# A nanobody interface on the bacterial ribonuclease P protein

The nanobody covers a surface of the bacterial ribonuclease P protein component where helices and strands form a hydrophobic patch, bordered by arginines and lysines. All structures and binding effects described here are computed, and would need to be confirmed by experiment.

Target sequence: MPSQCFSKVRRLRRRGEFKRVFDLALRTHGRFLSVLMAPNEMGASRLGIVASRKLGDAVRRNRAKRLIREVFRKSSPLLFKSAVDLVVIPRRELFDATYPSLENDFLSAVKRCVARLPADGTR

Starting nanobody sequence: EVQLVESGGGLVQPGRSLTLSCAASGFTVGDSFMGWYRQAPGKQRELVAAIMDGMILYADSVKGRFTISRDNAKNSIYLQMNSLRPEDTALYYCAADDFFDDGKRYWGQGTQVTVSS

In silico complex, binder last:
Amino acid sequence: MPSQCFSKVRRLRRRGEFKRVFDLALRTHGRFLSVLMAPNEMGASRLGIVASRKLGDAVRRNRAKRLIREVFRKSSPLLFKSAVDLVVIPRRELFDATYPSLENDFLSAVKRCVARLPADGTR
Amino acid sequence: EVQLVESGGGLVQPGRSLTLSCAASGFTVGDSFMGWYRQAPGKQRELVAAIMDGMILYADSVKGRFTISRDNAKNSIYLQMNSLRPEDTALYYCAADDFFDDGKRYWGQGTQVTVSS
């Protein structure tokens, strides 16, 4: 829907989109979450969240998803020069995090992935 | 400590079926990402099928022919491969990701599937 501002987070929805990320991704493991990242050619970054039943009930899983969407939304313009697909898998420890510590963990994990993406052309 | 042991590979004629098994130890199958990858000669390893927390994923080239399943009681996953083609010839690996504990991916040694007349 092109009727909205680009500030809205786009989501991975189809199993093929998740499969591509799991097949190709650079992976990092943070204190509170794991991040899988693959470049895309969609012109916008997209977020998928896999909240395992190991996290607890649906209320806990939905809370984890909300926190990750918020962190991604606030961070995404600063982190990505190219469009990427990102799959985030929250760990149990996420529920012990303060928001700043979760944000720092996410940024660190994303930066480690970005550093390993294929280099652009030389200047 | 984590071990993944594949079995069930072999030489079969086109159109036949095989079932691959992956038995896990030091790792609880029902709670993790697990998948089957394959690597044909001269090609990159590719994801064939995966199961994670109720999500099942397949490569387009195997949809409708292959089925991944999980048996929590045997701590195992399976790949039922029907209507095999020469293009399915590859070394098949079981993989598990432990996203919650150590963040590492574990691989089995692989089991060879050869589809040839």
């Amino acid at each position: 829907m092109p009727s909205q501002c680009f500030s809205k987070v786009r989501r991975l929805r189809r199993r093929g989109e998740f499969k591509r990320v799991f097949d190709l991704a650079l992976r990092t493991h943070g204190r509170f979450l794991s991040v899988l990242m693959a470049p895309n050619e969609m012109g916008a970054s997209r977020l998928g969240i896999v909240a395992s039943r190991k996290l607890g009930d649906a209320v806990r899983r939905n809370r984890a998803k909300r926190l990750i969407r918020e962190v991604f939304r606030k961070s995404s313009p600063l982190l990505f020069k190219s469009a990427v697909d990102l799959v985030v898998i929250p760990r149990r420890e996420l529920f012990d995090a303060t928001y700043p510590s979760l944000e720092n963990d996410f940024l660190s994990a994303v930066k480690r992935c970005v550093a390993r993406l294929p280099a652009d052309g030389t200047r | 400590e984590v071990q993944l042991v594949e079995s069930g590979g072999g030489l079969v004629q086109p159109g036949r079926s095989l079932t691959l098994s992956c038995a896990a130890s030091g790792f609880t199958v029902g709670d993790s990402f697990m998948g089957w990858y394959r690597q044909a000669p001269g090609k990159q390893r590719e994801l064939v099928a995966a199961i994670m927390d109720g999500m099942i994923l397949y490569a387009d080239s195997v949809k409708g022919r292959f089925t991944i399943s999980r048996d929590n009681a045997k701590n195992s996953i399976y790949l039922q491969m029907n209507s095999l083609r020469p293009e399915d010839t590859a070394l098949y690996y079981c993989a598990a990701d432990d996203f919650f504990d150590d963040g590492k991916r574990y691989w089995g040694q692989g089991t060879q599937v050869t589809v040839s007349s």

Residues are numbered sequentially along each chain, without an antibody numbering scheme. Initially, binder F33, M52 and F99 gather around target F22, while M55 and L57 cover target F18. At the polar rim, binder D53, D97 and D101 form salt bridges with target R53, R27 and R92, respectively. Each variant is made from, and compared with, the baseline, meaning the best design so far.

## The hydrophobic patch and its charged rim

Against the baseline, the M52W variant loses on predicted affinity. In CDR2, methionine lies against target F22 and V50; tryptophan keeps both contacts and also reaches I89. However, neighbouring binder D53 loses its packing against target S52 and its hydrogen bond to the R53 backbone, suggesting that the bulky indole displaces the loop.

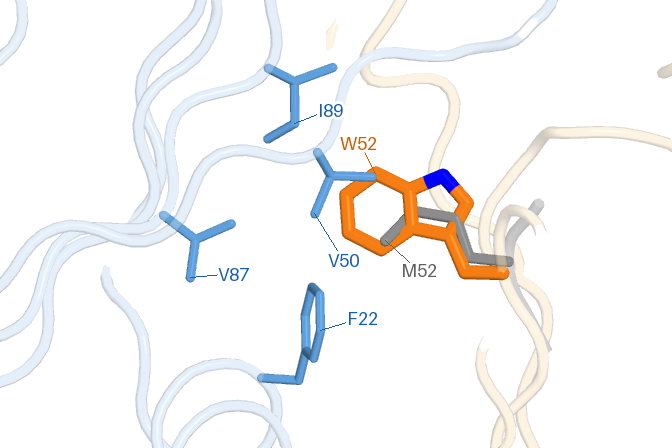
M52W is shown with the old side chain in gray, the new one in orange and target F22, V50, V87 and I89 in blue. Dashes in these pictures mark polar contacts in a single prediction; some don't hold up in repeat predictions, and the text doesn't count them.

Combining S32E with F99I likely disfavors complex formation strongly. In CDR1, S32 only grazes target K54, whereas F99 in CDR3 rests on target F22, L36 and I89. Isoleucine may cover that patch less fully, but the variant has no reliable modelled pose, and the two effects cannot be separated.

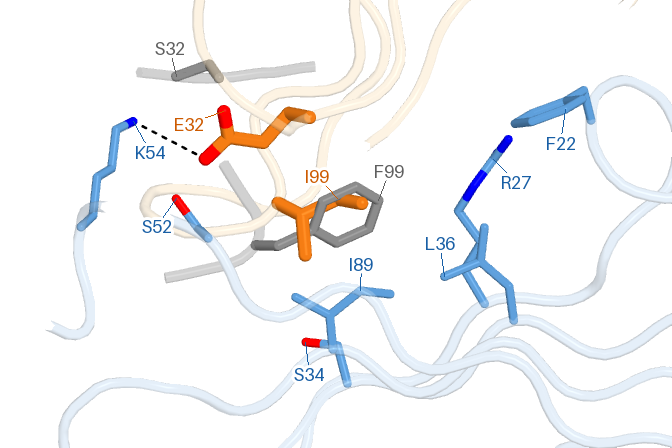
F99I and S32E appear with target F22, L36, K54, I89 and nearby residues.

The pair D53Y and D97W is likely, relative to the baseline, highly detrimental to binding. The original aspartates, in CDR2 and CDR3, pair with target R53 and R27. The aromatic replacements cannot be placed with confidence, but neither carries a charge, so the loss of these salt bridges is a plausible cause.

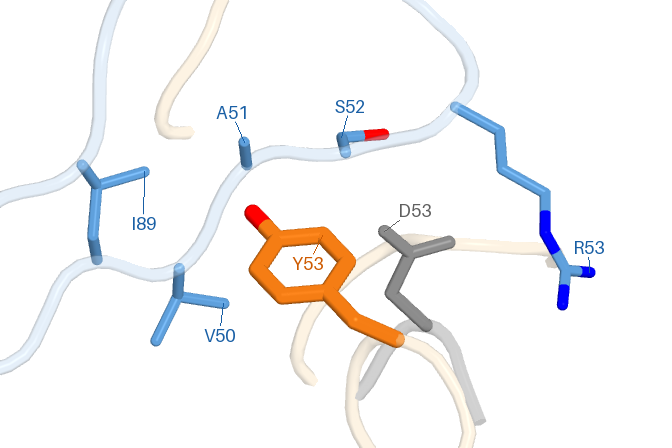
D53Y is shown beside target V50, A51, S52, R53 and I89.

With D97A and F99T, the binder's predicted hold on the target loosens greatly. Alanine removes the charge facing target R27, and threonine puts a small polar group where a ring met target F22, L36 and I89. Either could be costly, although the resulting arrangement is uncertain.

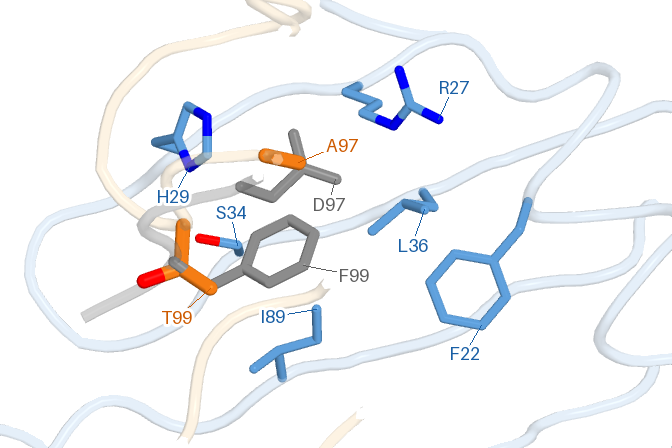
D97A and F99T appear with target F22, R27, H29, S34, L36 and I89.

With D102H in place, the target is expected to be engaged far worse than by the baseline. This CDR3 aspartate makes only marginal contact with target H29, and the variant yields no dependable pose. The contacts do not explain so large an effect.

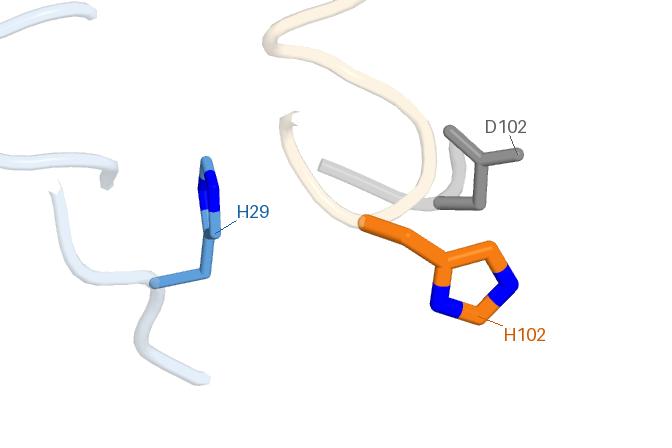
D102H is shown near target H29.

Carrying D53V and F100E, the binder is predicted to underperform the baseline by a wide margin. Valine cannot keep the salt bridge to target R53. In CDR3, F100 lies along target S52, K54 and R91, and although glutamate might seem suited to these basic neighbours, it may cover their aliphatic stems poorly. No trustworthy pose is available to test this reading.

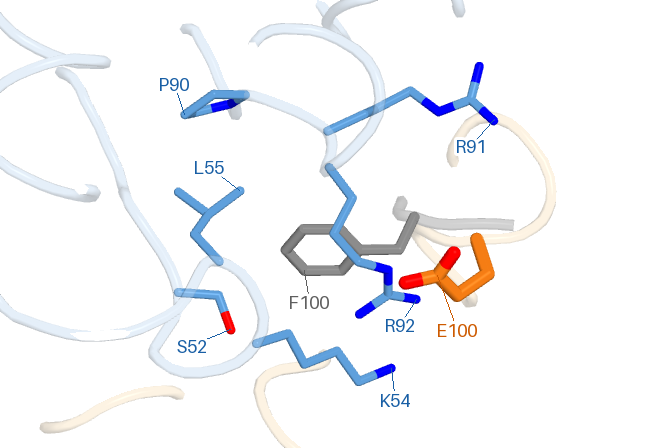
F100E, with the variant laid onto the earlier design's pose, appears among target S52, K54, R91 and R92.

## Around the target's F18–D23 helix and the adjoining surface

The variant with F33L and A59E loses heavily to the baseline on computed affinity. F33 in CDR1 contacts target F22, while A59 in CDR2 scarcely reaches target K19. Losing the contact between aromatic rings may outweigh any attraction between glutamate and lysine, though the new geometry is unresolved.

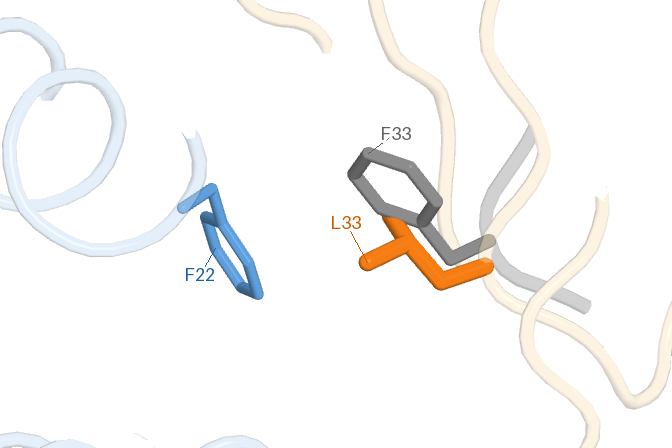
F33L is shown beside target F22.

Together, M55F and F100Y likely disfavor complex formation to a large degree. M55 in CDR2 sits against target F18, and F100 against target S52, K54 and R91. A rigid ring at the first site or an added hydroxyl at the second may be hard to accommodate, but neither can be singled out, and the pose is uncertain.

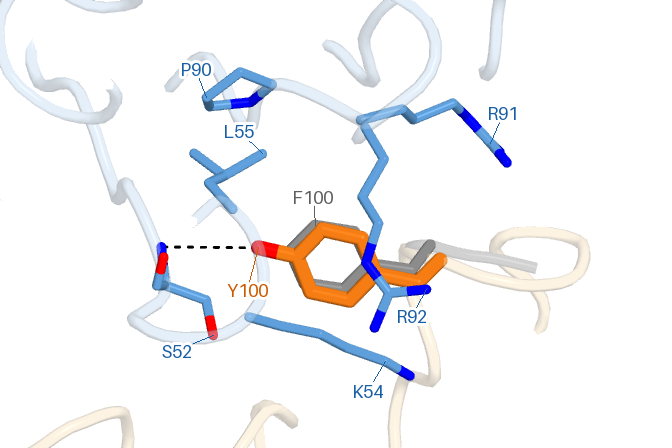
F100Y appears among target S52, K54, L55, P90, R91 and R92.

D53T with Y58Q is likely detrimental to binding relative to the baseline. Threonine lacks the charge that D53 offers target R53, while Y58, also in CDR2, only brushes target K19. The variant cannot be positioned reliably, but its result is consistent with a preference for an acid near that arginine.

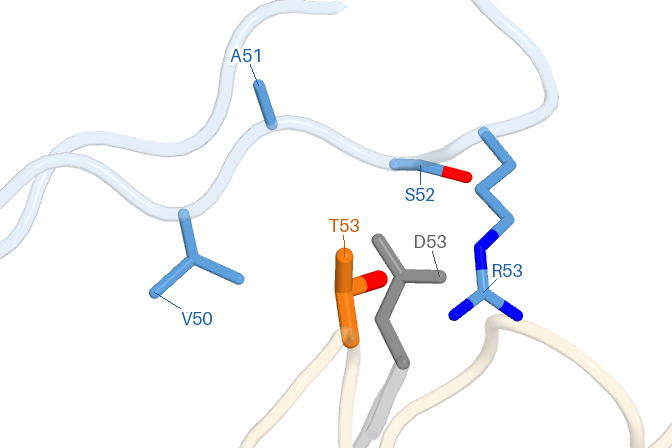
D53T is shown with target V50, A51, S52 and R53.

With F33L and M52L, the modelled hold on the target loosens sharply. Both original residues touch target F22, and M52 also meets V50. Branched leucines may not reproduce the flat face of one or the reach of the other, although no reliable structure shows this.

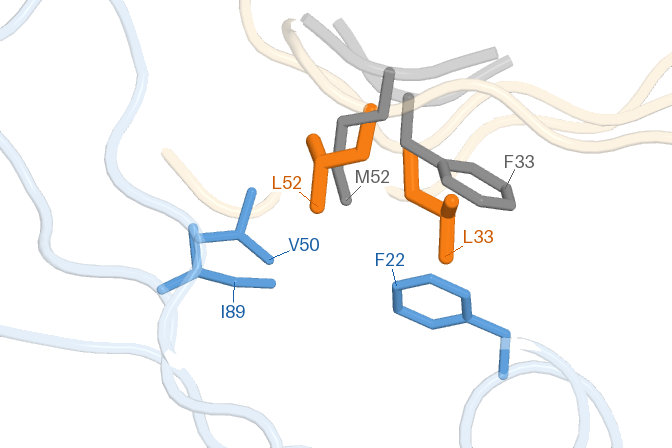
F33L and M52L appear with target F22, V50 and I89.

With M52F in place, predicted engagement of the target is better than in the baseline. Phenylalanine retains target F22 and V50 and adds I89, while binder framework residue L47 gains contact with F22. Tryptophan also reaches I89, but the smaller ring does so without costing binder D53 its contacts, which may explain the difference. M52F is carried forward.

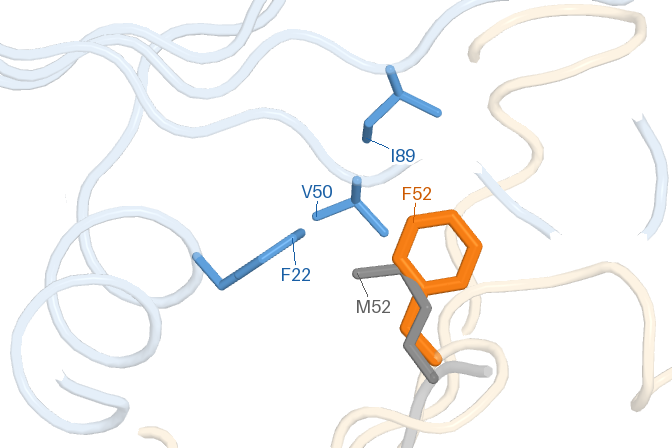
M52F is shown against target F22, V50 and I89.

## CDR3 and the target's strands

With D97Q, the binder is computed to fall far short of the new baseline. D97 packs against target R27 and forms a salt bridge with it. Glutamine can hydrogen-bond but is neutral, so the result points to a need for charge here, even though its own contacts are undetermined.

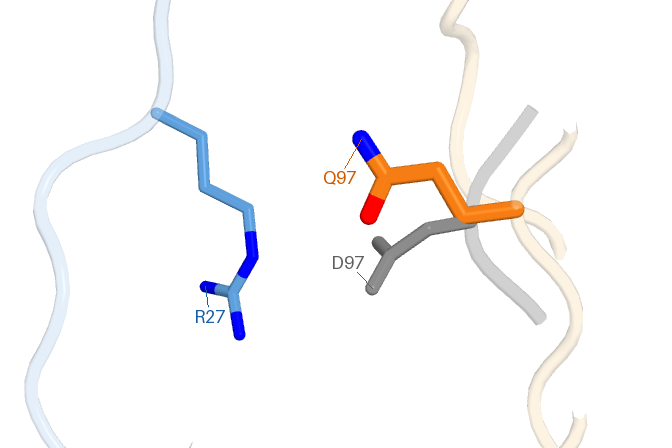
D97Q appears beside target R27.

Against the baseline, the variant with F100I and D102S wins on predicted affinity. F100 contacts target S52, K54, I89 and R91, whereas isoleucine touches K54 and R92. Binder residue 102 stays peripheral, now skimming target R91 instead of H29. The backbone hydrogen bond to R91 passes from binder residue 100 to D101, which gives up one to target H29 and regains the R92 salt bridge seen at the start. Binder F99 gains contact with H29, while F52 loses target F22. A resettling of CDR3 may therefore underlie the gain, and both replacements join the baseline.

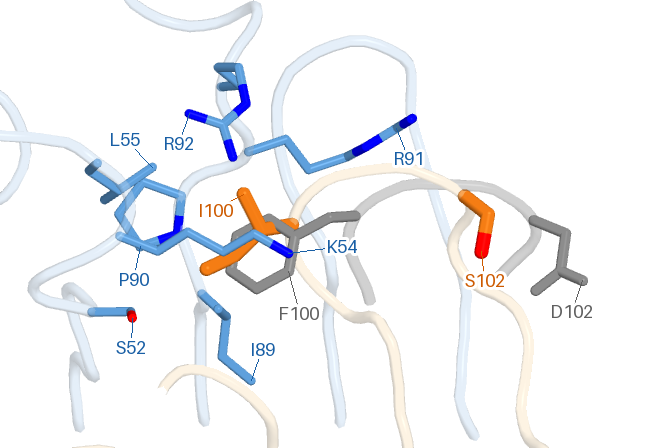
F100I and D102S are shown with target S52, K54, I89, R91, R92 and their neighbours.

D31S combined with F99L likely disfavors complex formation severely. In CDR1, serine preserves the contact with target K54. Leucine keeps target S34, L36 and I89, including the backbone hydrogen bond to S34, but no longer reaches F22 or H29. Binder L47 also loses a backbone hydrogen bond to target K19. The missing ring is a plausible cause, though removing the charge of D31 may contribute.

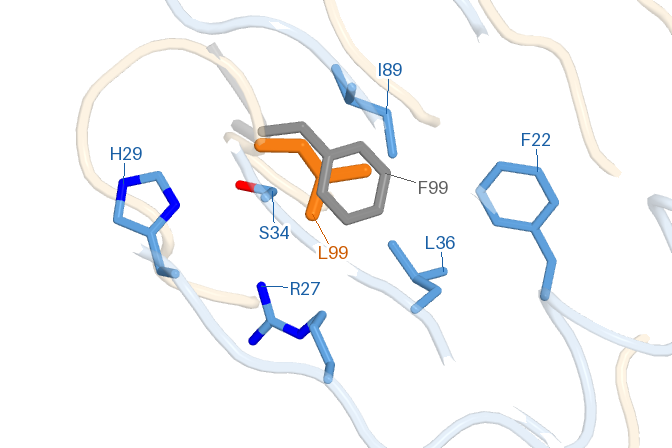
F99L appears among target F22, R27, H29, S34, L36 and I89.

## The flanks of the interface

The pair G54D and D97E is likely, relative to the baseline, beneficial for binding. G54 in CDR2 has only a glancing contact with target R15, whereas aspartate forms a salt bridge with target R53. Glutamate maintains the bridge to target R27 and also packs against it, perhaps through its greater length. Either change could account for the gain, and both are retained.

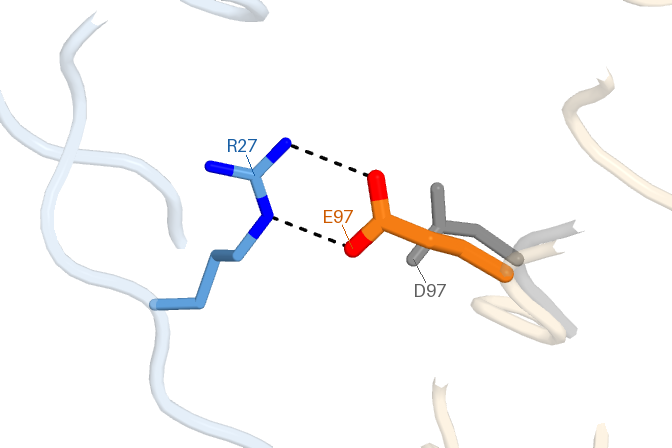
D97E is shown beside target R27.

With L57D and A59W, the binder's hold is expected to loosen greatly. L57 in CDR2 spans target R15, F18, K19 and F22; aspartate keeps only K19, hydrogen-bonding to its backbone. Tryptophan meets target D23, where alanine merely grazed K19. Meanwhile, binder L47 loses its backbone hydrogen bonds to target K19 and D23, and F52 loses target S52. The new contacts apparently cannot offset the reduced hydrophobic cover and disturbed framework, so the baseline stands.

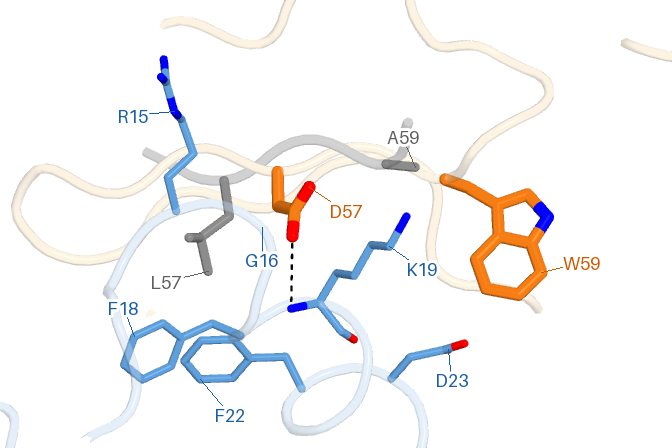
L57D and A59W appear with target R15, G16, F18, K19, F22 and D23.

## The interface as a whole

The best design overall carries M52F, G54D, D97E, F100I and D102S, and is predicted to bind far better than the start, with a confidently modelled interface.

Final nanobody sequence: EVQLVESGGGLVQPGRSLTLSCAASGFTVGDSFMGWYRQAPGKQRELVAAIFDDMILYADSVKGRFTISRDNAKNSIYLQMNSLRPEDTALYYCAAEDFIDSGKRYWGQGTQVTVSS

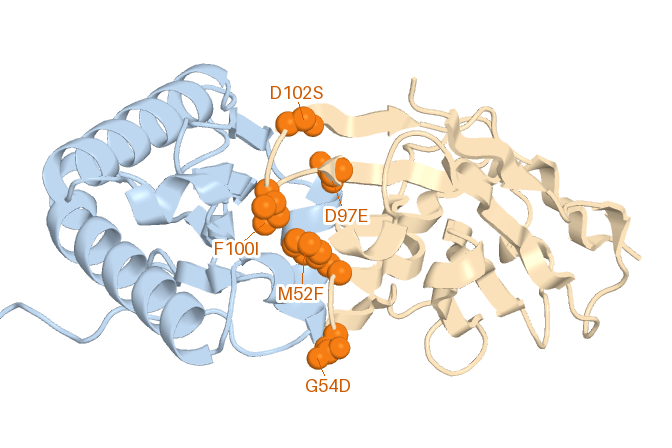
The final complex shows the target in pale blue, the binder in pale orange and the side chains that differ from the start as orange spheres.

The predictions favor an aromatic centre on the binder: F52 against target V50 and I89, F99 across target F22, H29, L36 and I89, and F33 beside F22. They favor aliphatic side chains around it, with L57 and framework L47 along the target's F18–D23 helix and I100, accompanied by S102, near target K54 and R92. At the rim they favor acids, with E97 facing target R27, D53 and D54 near R53, and D101 facing R92.

Replacements to avoid on this evidence are tryptophan at binder position 52, histidine at 102 and a neutral residue at 97. Less certainly, because they occur only in paired replacements, the predictions also discourage removing the rings at 33 or 99, neutralizing 53, and placing acids at 57 or 100. Basic as this surface is, it appears to want negative charge at its rim and close hydrophobic packing at its centre.